# Substitutions in a nanobody designed against a Microbulbifer DUF433 protein

The target is a DUF433 domain-containing protein from Microbulbifer.

Target sequence: MEYQPYIEVDPQRRGGKACIKGTRIAVADILEMLGDGMSFSEIIDDYPDLNSTKIRAALSYAAAQQRKGRAA

Starting nanobody, numbered sequentially along the chain: QVQLQESGGGLVQAGGSLRLSCAASGRTDILKNMGWFRQAPGKEREFVAAIILAFGKTYDADSVKGRFAISRDNAKNTVYLQMNSLKPEDTAVYYCAARGSWRRLRRRGSYVYWGQGTQVTVSS

All structures and binding effects here were predicted by computer, and none was measured in a laboratory.

## The CDR2 and CDR3 loops

The first mutant was Trp102Asn, in the binder's CDR3. The starting design, which served as the reference, could not be placed reliably on the target, so Trp102 had no assignable partners. Predicted binding went down after the substitution. The mutant's placement was also uncertain, though losing a large ring may have removed useful burial.

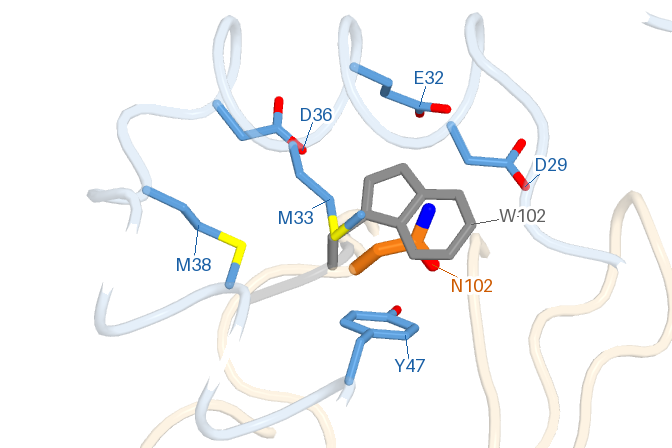
Trp102Asn with target Asp29, Glu32, Met33, Asp36 and Tyr47; the old side chain is gray, the new one orange and the target's residues blue. Here and below, any dashes link polar atoms that lie close in one sampled model; the description keeps to bonds found in a majority of the models.

Phe55Arg put a positive charge in place of a CDR2 ring whose contacts were likewise unknown. Benchmarked against the reference, it ranked lower for predicted binding. No reliable pose emerged, but the result suggested that charge was a poor replacement for a nonpolar ring here.

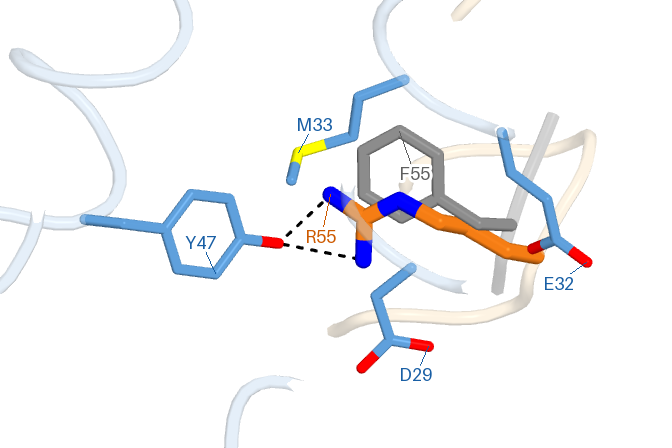
Phe55Arg with target Asp29, Glu32, Met33 and Tyr47, the old binder overlaid on the new pose.

Phe55Asn+Arg103Gln replaced that ring and a CDR3 arginine with neutral amides. This pair was flagged as a predicted affinity loss. With the geometry unresolved, either substitution could have been responsible.

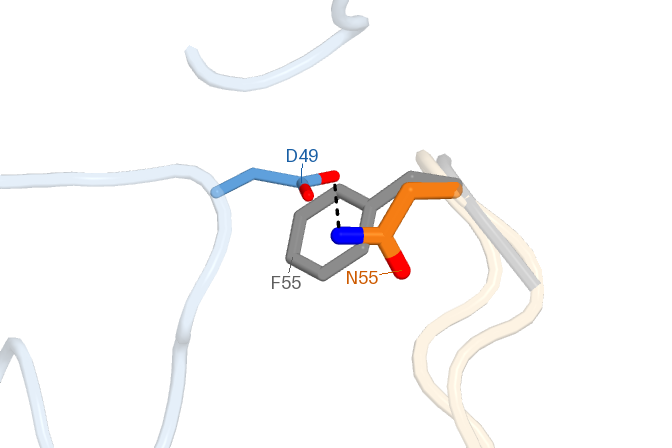
Phe55Asn with target Asp49, the old binder overlaid on the new pose.

Trp102Arg kept a long side chain at 102 but made it flexible and charged. Following the change, modelled binding was reduced. Again there were no dependable contacts, though length and hydrogen-bond donors apparently could not stand in for the indole.

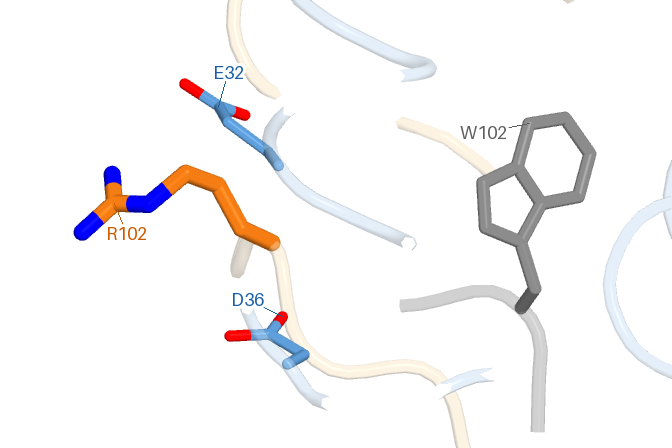
Trp102Arg with target Glu32 and Asp36, the old binder overlaid on the new pose.

Phe55Gln+Ser101Glu combined an amide in CDR2 with an acid in CDR3. Introduced together, they compromised the computed affinity. The complex remained ill defined, and the cost of the lost ring could not be separated from that of the added charge.

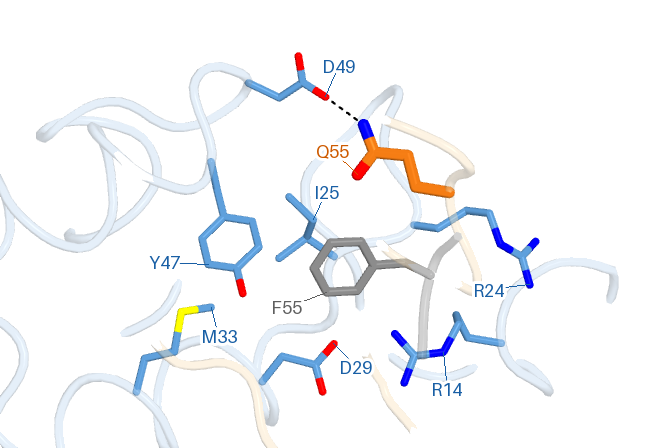
Phe55Gln with target Arg24, Ile25, Asp29, Met33 and Tyr47.

Ile52Phe+Ser101Lys enlarged a hydrophobic CDR2 residue and added a positive charge to CDR3. In the predictions, this mutant seemed to bind about as strongly as the reference, which stayed in place. Both substitutions may have been tolerated, or their effects may have cancelled; no settled pose was available to decide.

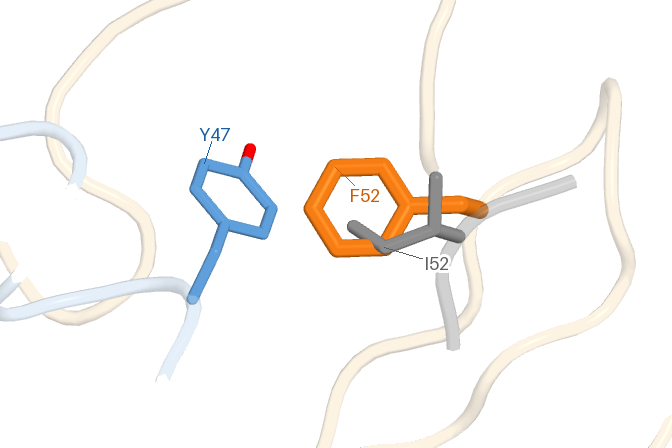
Ile52Phe with target Tyr47.

Trp102Ile kept position 102 hydrophobic with a smaller, branched side chain. Expected binding fell. Its contacts could not be assigned, but hydrophobicity alone did not appear to be enough.

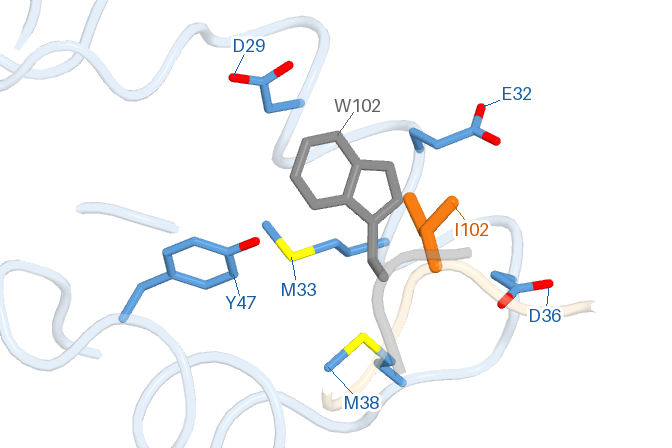
Trp102Ile with target Asp29, Glu32, Met33, Asp36 and Tyr47.

Ser101Tyr swapped the small serine next door for a phenol. Set against the reference, it ranked about equally for predicted binding and was not kept. Position 101 seemed to tolerate bulk, although the binder still lacked a defined orientation.

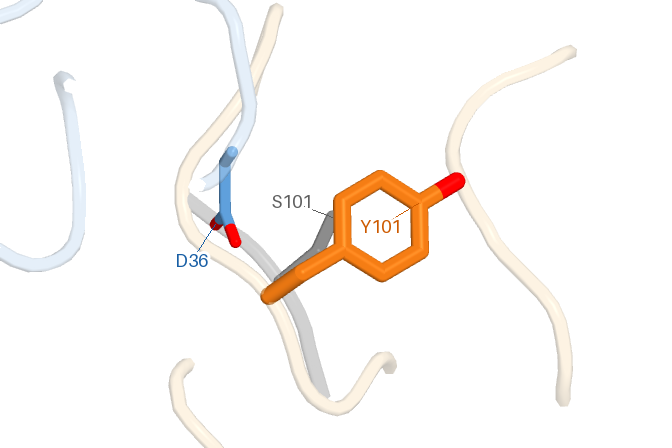
Ser101Tyr with target Asp36.

Phe55Gln+Ser101Asn paired the glutamine at 55 with an uncharged residue at 101. The prediction flagged a loss of affinity, again without a trustworthy pose. The missing phenylalanine was the common thread with earlier mutants, though this pair did not isolate it.

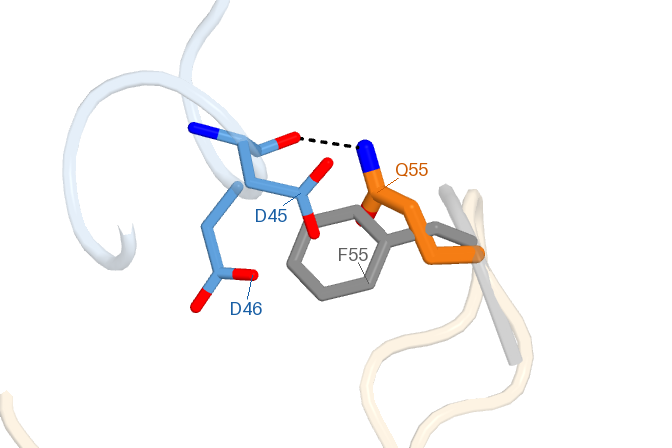
Phe55Gln with target Asp45 and Asp46, the old binder overlaid on the new pose.

Tyr59Val+Trp102Leu turned an aromatic residue in each loop into an aliphatic one. With both in place, computed binding was reduced. There were no firm contacts to interpret, and since other replacements of Trp102 had been costly alone, this said little about Tyr59.

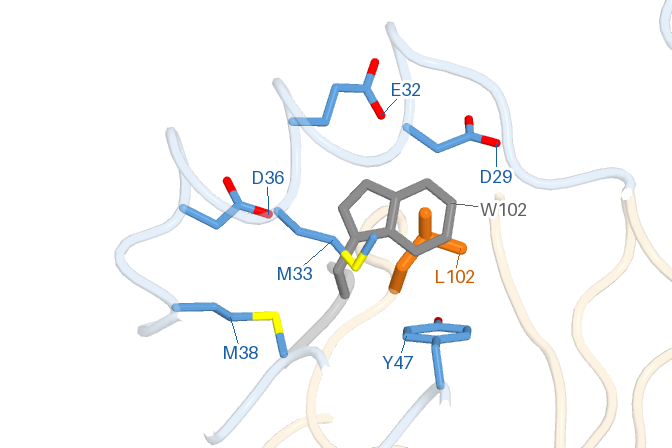
Trp102Leu with target Asp29, Glu32, Met33, Asp36 and Tyr47.

## The CDR3 glycines

Gly100Val+Gly109Glu gave side chains to two CDR3 glycines, neither with known target partners. Introduced into the binder, the pair improved the predicted affinity, and this mutant became the reference.

The binder now had a defined pose, yet neither Val100 nor Glu109 touched the target consistently, so direct contacts did not explain the gain. Glycine allows many backbone conformations, and replacing it may have restricted the loop to a more suitable shape. Neither substitution was tried alone.

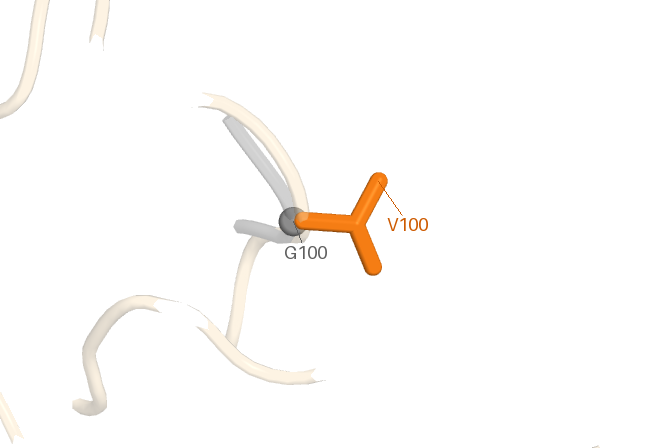
Gly100Val, with no target residue near enough to be drawn.

## The patch around target Met33 and Tyr47

Trp102Phe+Leu105Ile was built on this new reference. There, the binder's Trp102 lay against target Asp29, Glu32, Met33 and Tyr47. Its side chain hydrogen-bonded to Glu32, and its backbone to Asp36 and Tyr47. The binder's Leu105 rested on target Asp46.

This mutant appeared to bind less strongly than the reference in the modelling, and its pose became uncertain. Phenylalanine is smaller than tryptophan and has no ring NH to offer Glu32, which could explain the loss, but a contribution from Ile105 was not excluded.

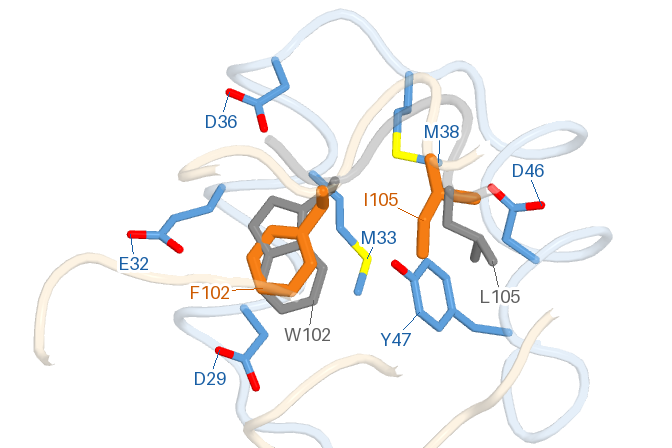
Trp102Phe+Leu105Ile with target Glu32, Met33, Asp36, Asp46 and Tyr47.

Trp102Tyr changed only the tryptophan, offering the same target patch a ring with a hydroxyl donor. Predicted binding dropped, and the defined pose was lost. Taken with the other replacements, this suggested that the site needed the indole's particular combination of a broad face and an NH positioned for target Glu32.

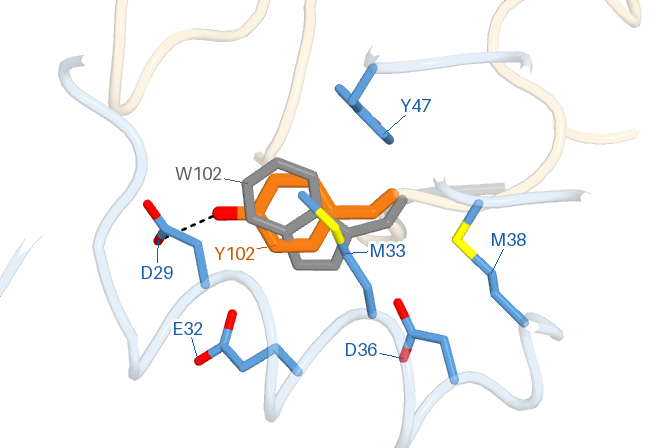
Trp102Tyr with target Asp29, Glu32, Met33, Asp36 and Tyr47.

Phe55Leu altered the CDR2 ring, which in the reference nestled against target Arg24, Ile25, Met33 and Tyr47. Compared with that design, it ranked lower for predicted binding and could no longer be placed with confidence. Leucine is hydrophobic too, so the size and flatness of the ring probably mattered. That would also fit the earlier losses with polar residues at 55.

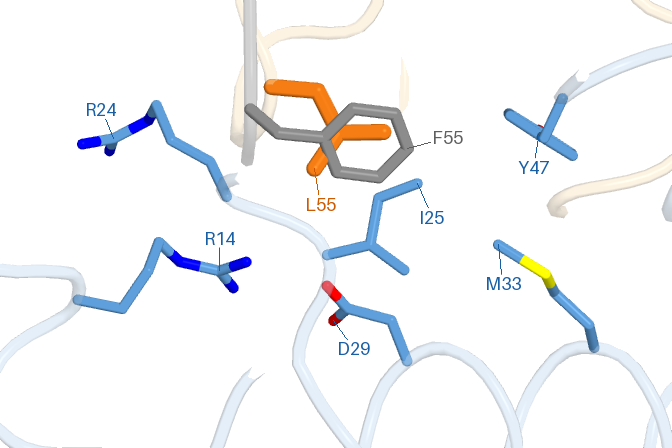
Phe55Leu with target Arg24, Ile25, Met33 and Tyr47.

## The acidic surface at target Asp36 and Asp46

Ser101Phe replaced a binder serine that only grazed target Asp36. It was flagged as a predicted affinity gain and became the reference.

Phe101 packed against Asp36, and contacts shifted elsewhere. The backbone of the binder's Phe55 gained a hydrogen bond to target Arg24, and binder Lys57 formed a salt bridge with target Asp49. Binder Tyr59 gave up its hydrogen bond to the target's Asp46 backbone and leaned on Tyr47. Trp102 lost its packing on Asp29 and its backbone bond to Tyr47.

The ring may have helped by covering more surface and adjusting how the loops sat. Tyrosine here had made little difference, but that was before the glycines were replaced, so either the background or its hydroxyl could account for the contrast.

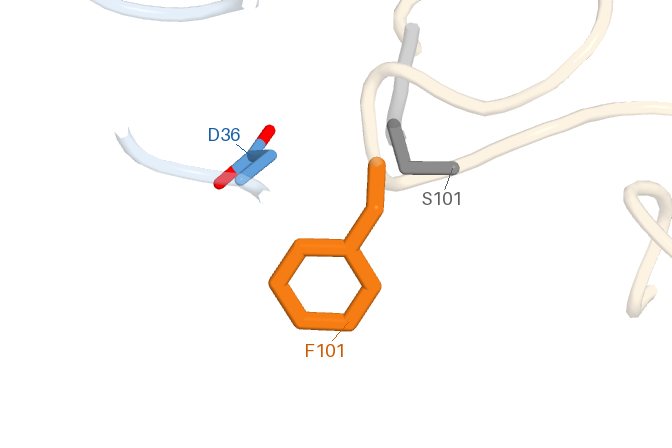
Ser101Phe with target Asp36.

Arg99Gln+Leu105Ile changed two CDR3 residues of that reference. Arg99 had hydrogen-bonded to target Tyr47, while Leu105 had packed on target Asp46 and bonded to it through its own backbone. Following these substitutions, predicted binding was greatly enhanced, and both were kept.

Gln99 had no persistent target partner, and Ile105 preserved both of leucine's interactions. The binder's Tyr59 regained its bond to the Asp46 backbone, and Arg104 now packed on Asp46. The Lys57 salt bridge disappeared, as did the packing of Tyr59 and Trp102 on Tyr47.

These contacts did not readily explain so large a gain. Removing a charge from an arginine-rich loop, or stiffening it with a β-branched residue, may have helped it settle against Asp46, but neither substitution was isolated. The result did make Trp102Phe the likelier cause of the earlier loss involving Ile105.

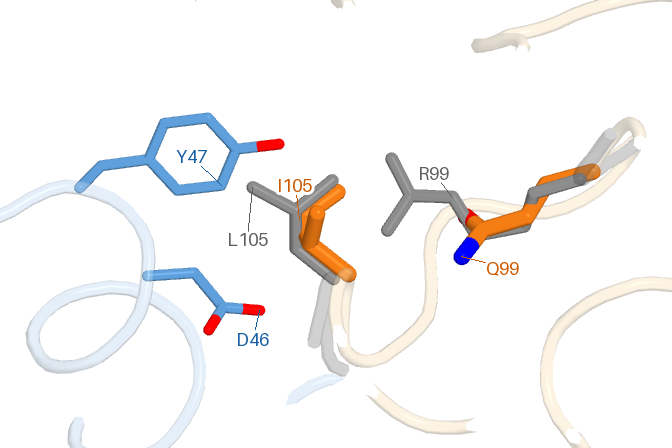
Arg99Gln+Leu105Ile with target Asp46 and Tyr47.

## The whole interface

The best design carried Arg99Gln+Gly100Val+Ser101Phe+Leu105Ile+Gly109Glu. It ranked far above the start for predicted binding, with a confidently modelled interface.

Final nanobody: QVQLQESGGGLVQAGGSLRLSCAASGRTDILKNMGWFRQAPGKEREFVAAIILAFGKTYDADSVKGRFAISRDNAKNTVYLQMNSLKPEDTAVYYCAAQVFWRRIRRRESYVYWGQGTQVTVSS

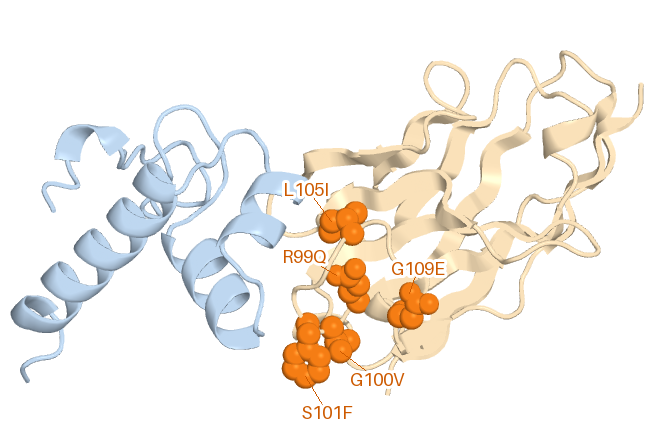
The final complex, with the target in pale blue, the binder in pale orange and the side chains that differ from the start as orange spheres.

The predictions favored keeping two aromatic anchors on the binder. Trp102 covered target Glu32, Met33 and Asp36 and hydrogen-bonded to Glu32, while Phe55 lay against Arg24, Ile25, Asp29 and Tyr47. Phenylalanine at 101 added packing on Asp36.

Around these, the model paired target acids with positive charges and hydrogen-bond donors. Binder Lys32 formed a salt bridge with target Glu32, and Arg104 did so with Asp45 and Asp46 while packing on Glu42. Arg103 bonded to the Asp36 backbone, and Tyr59 and Ile105 both engaged Asp46. In CDR2, Ile52 rested on target Tyr47 and the Ala54 backbone bonded to Arg14. These supporting roles rested mainly on the modelled structure, with no single substitution to confirm them.

The predictions also favored Val100 with Glu109 over the glycines, and Gln99 with Ile105, although only Ile105 among them steadily touched the target. Above all, they argued against replacing Trp102 or Phe55: every mutant that did so was expected to bind less well, even with conservative choices such as tyrosine at 102 or leucine at 55.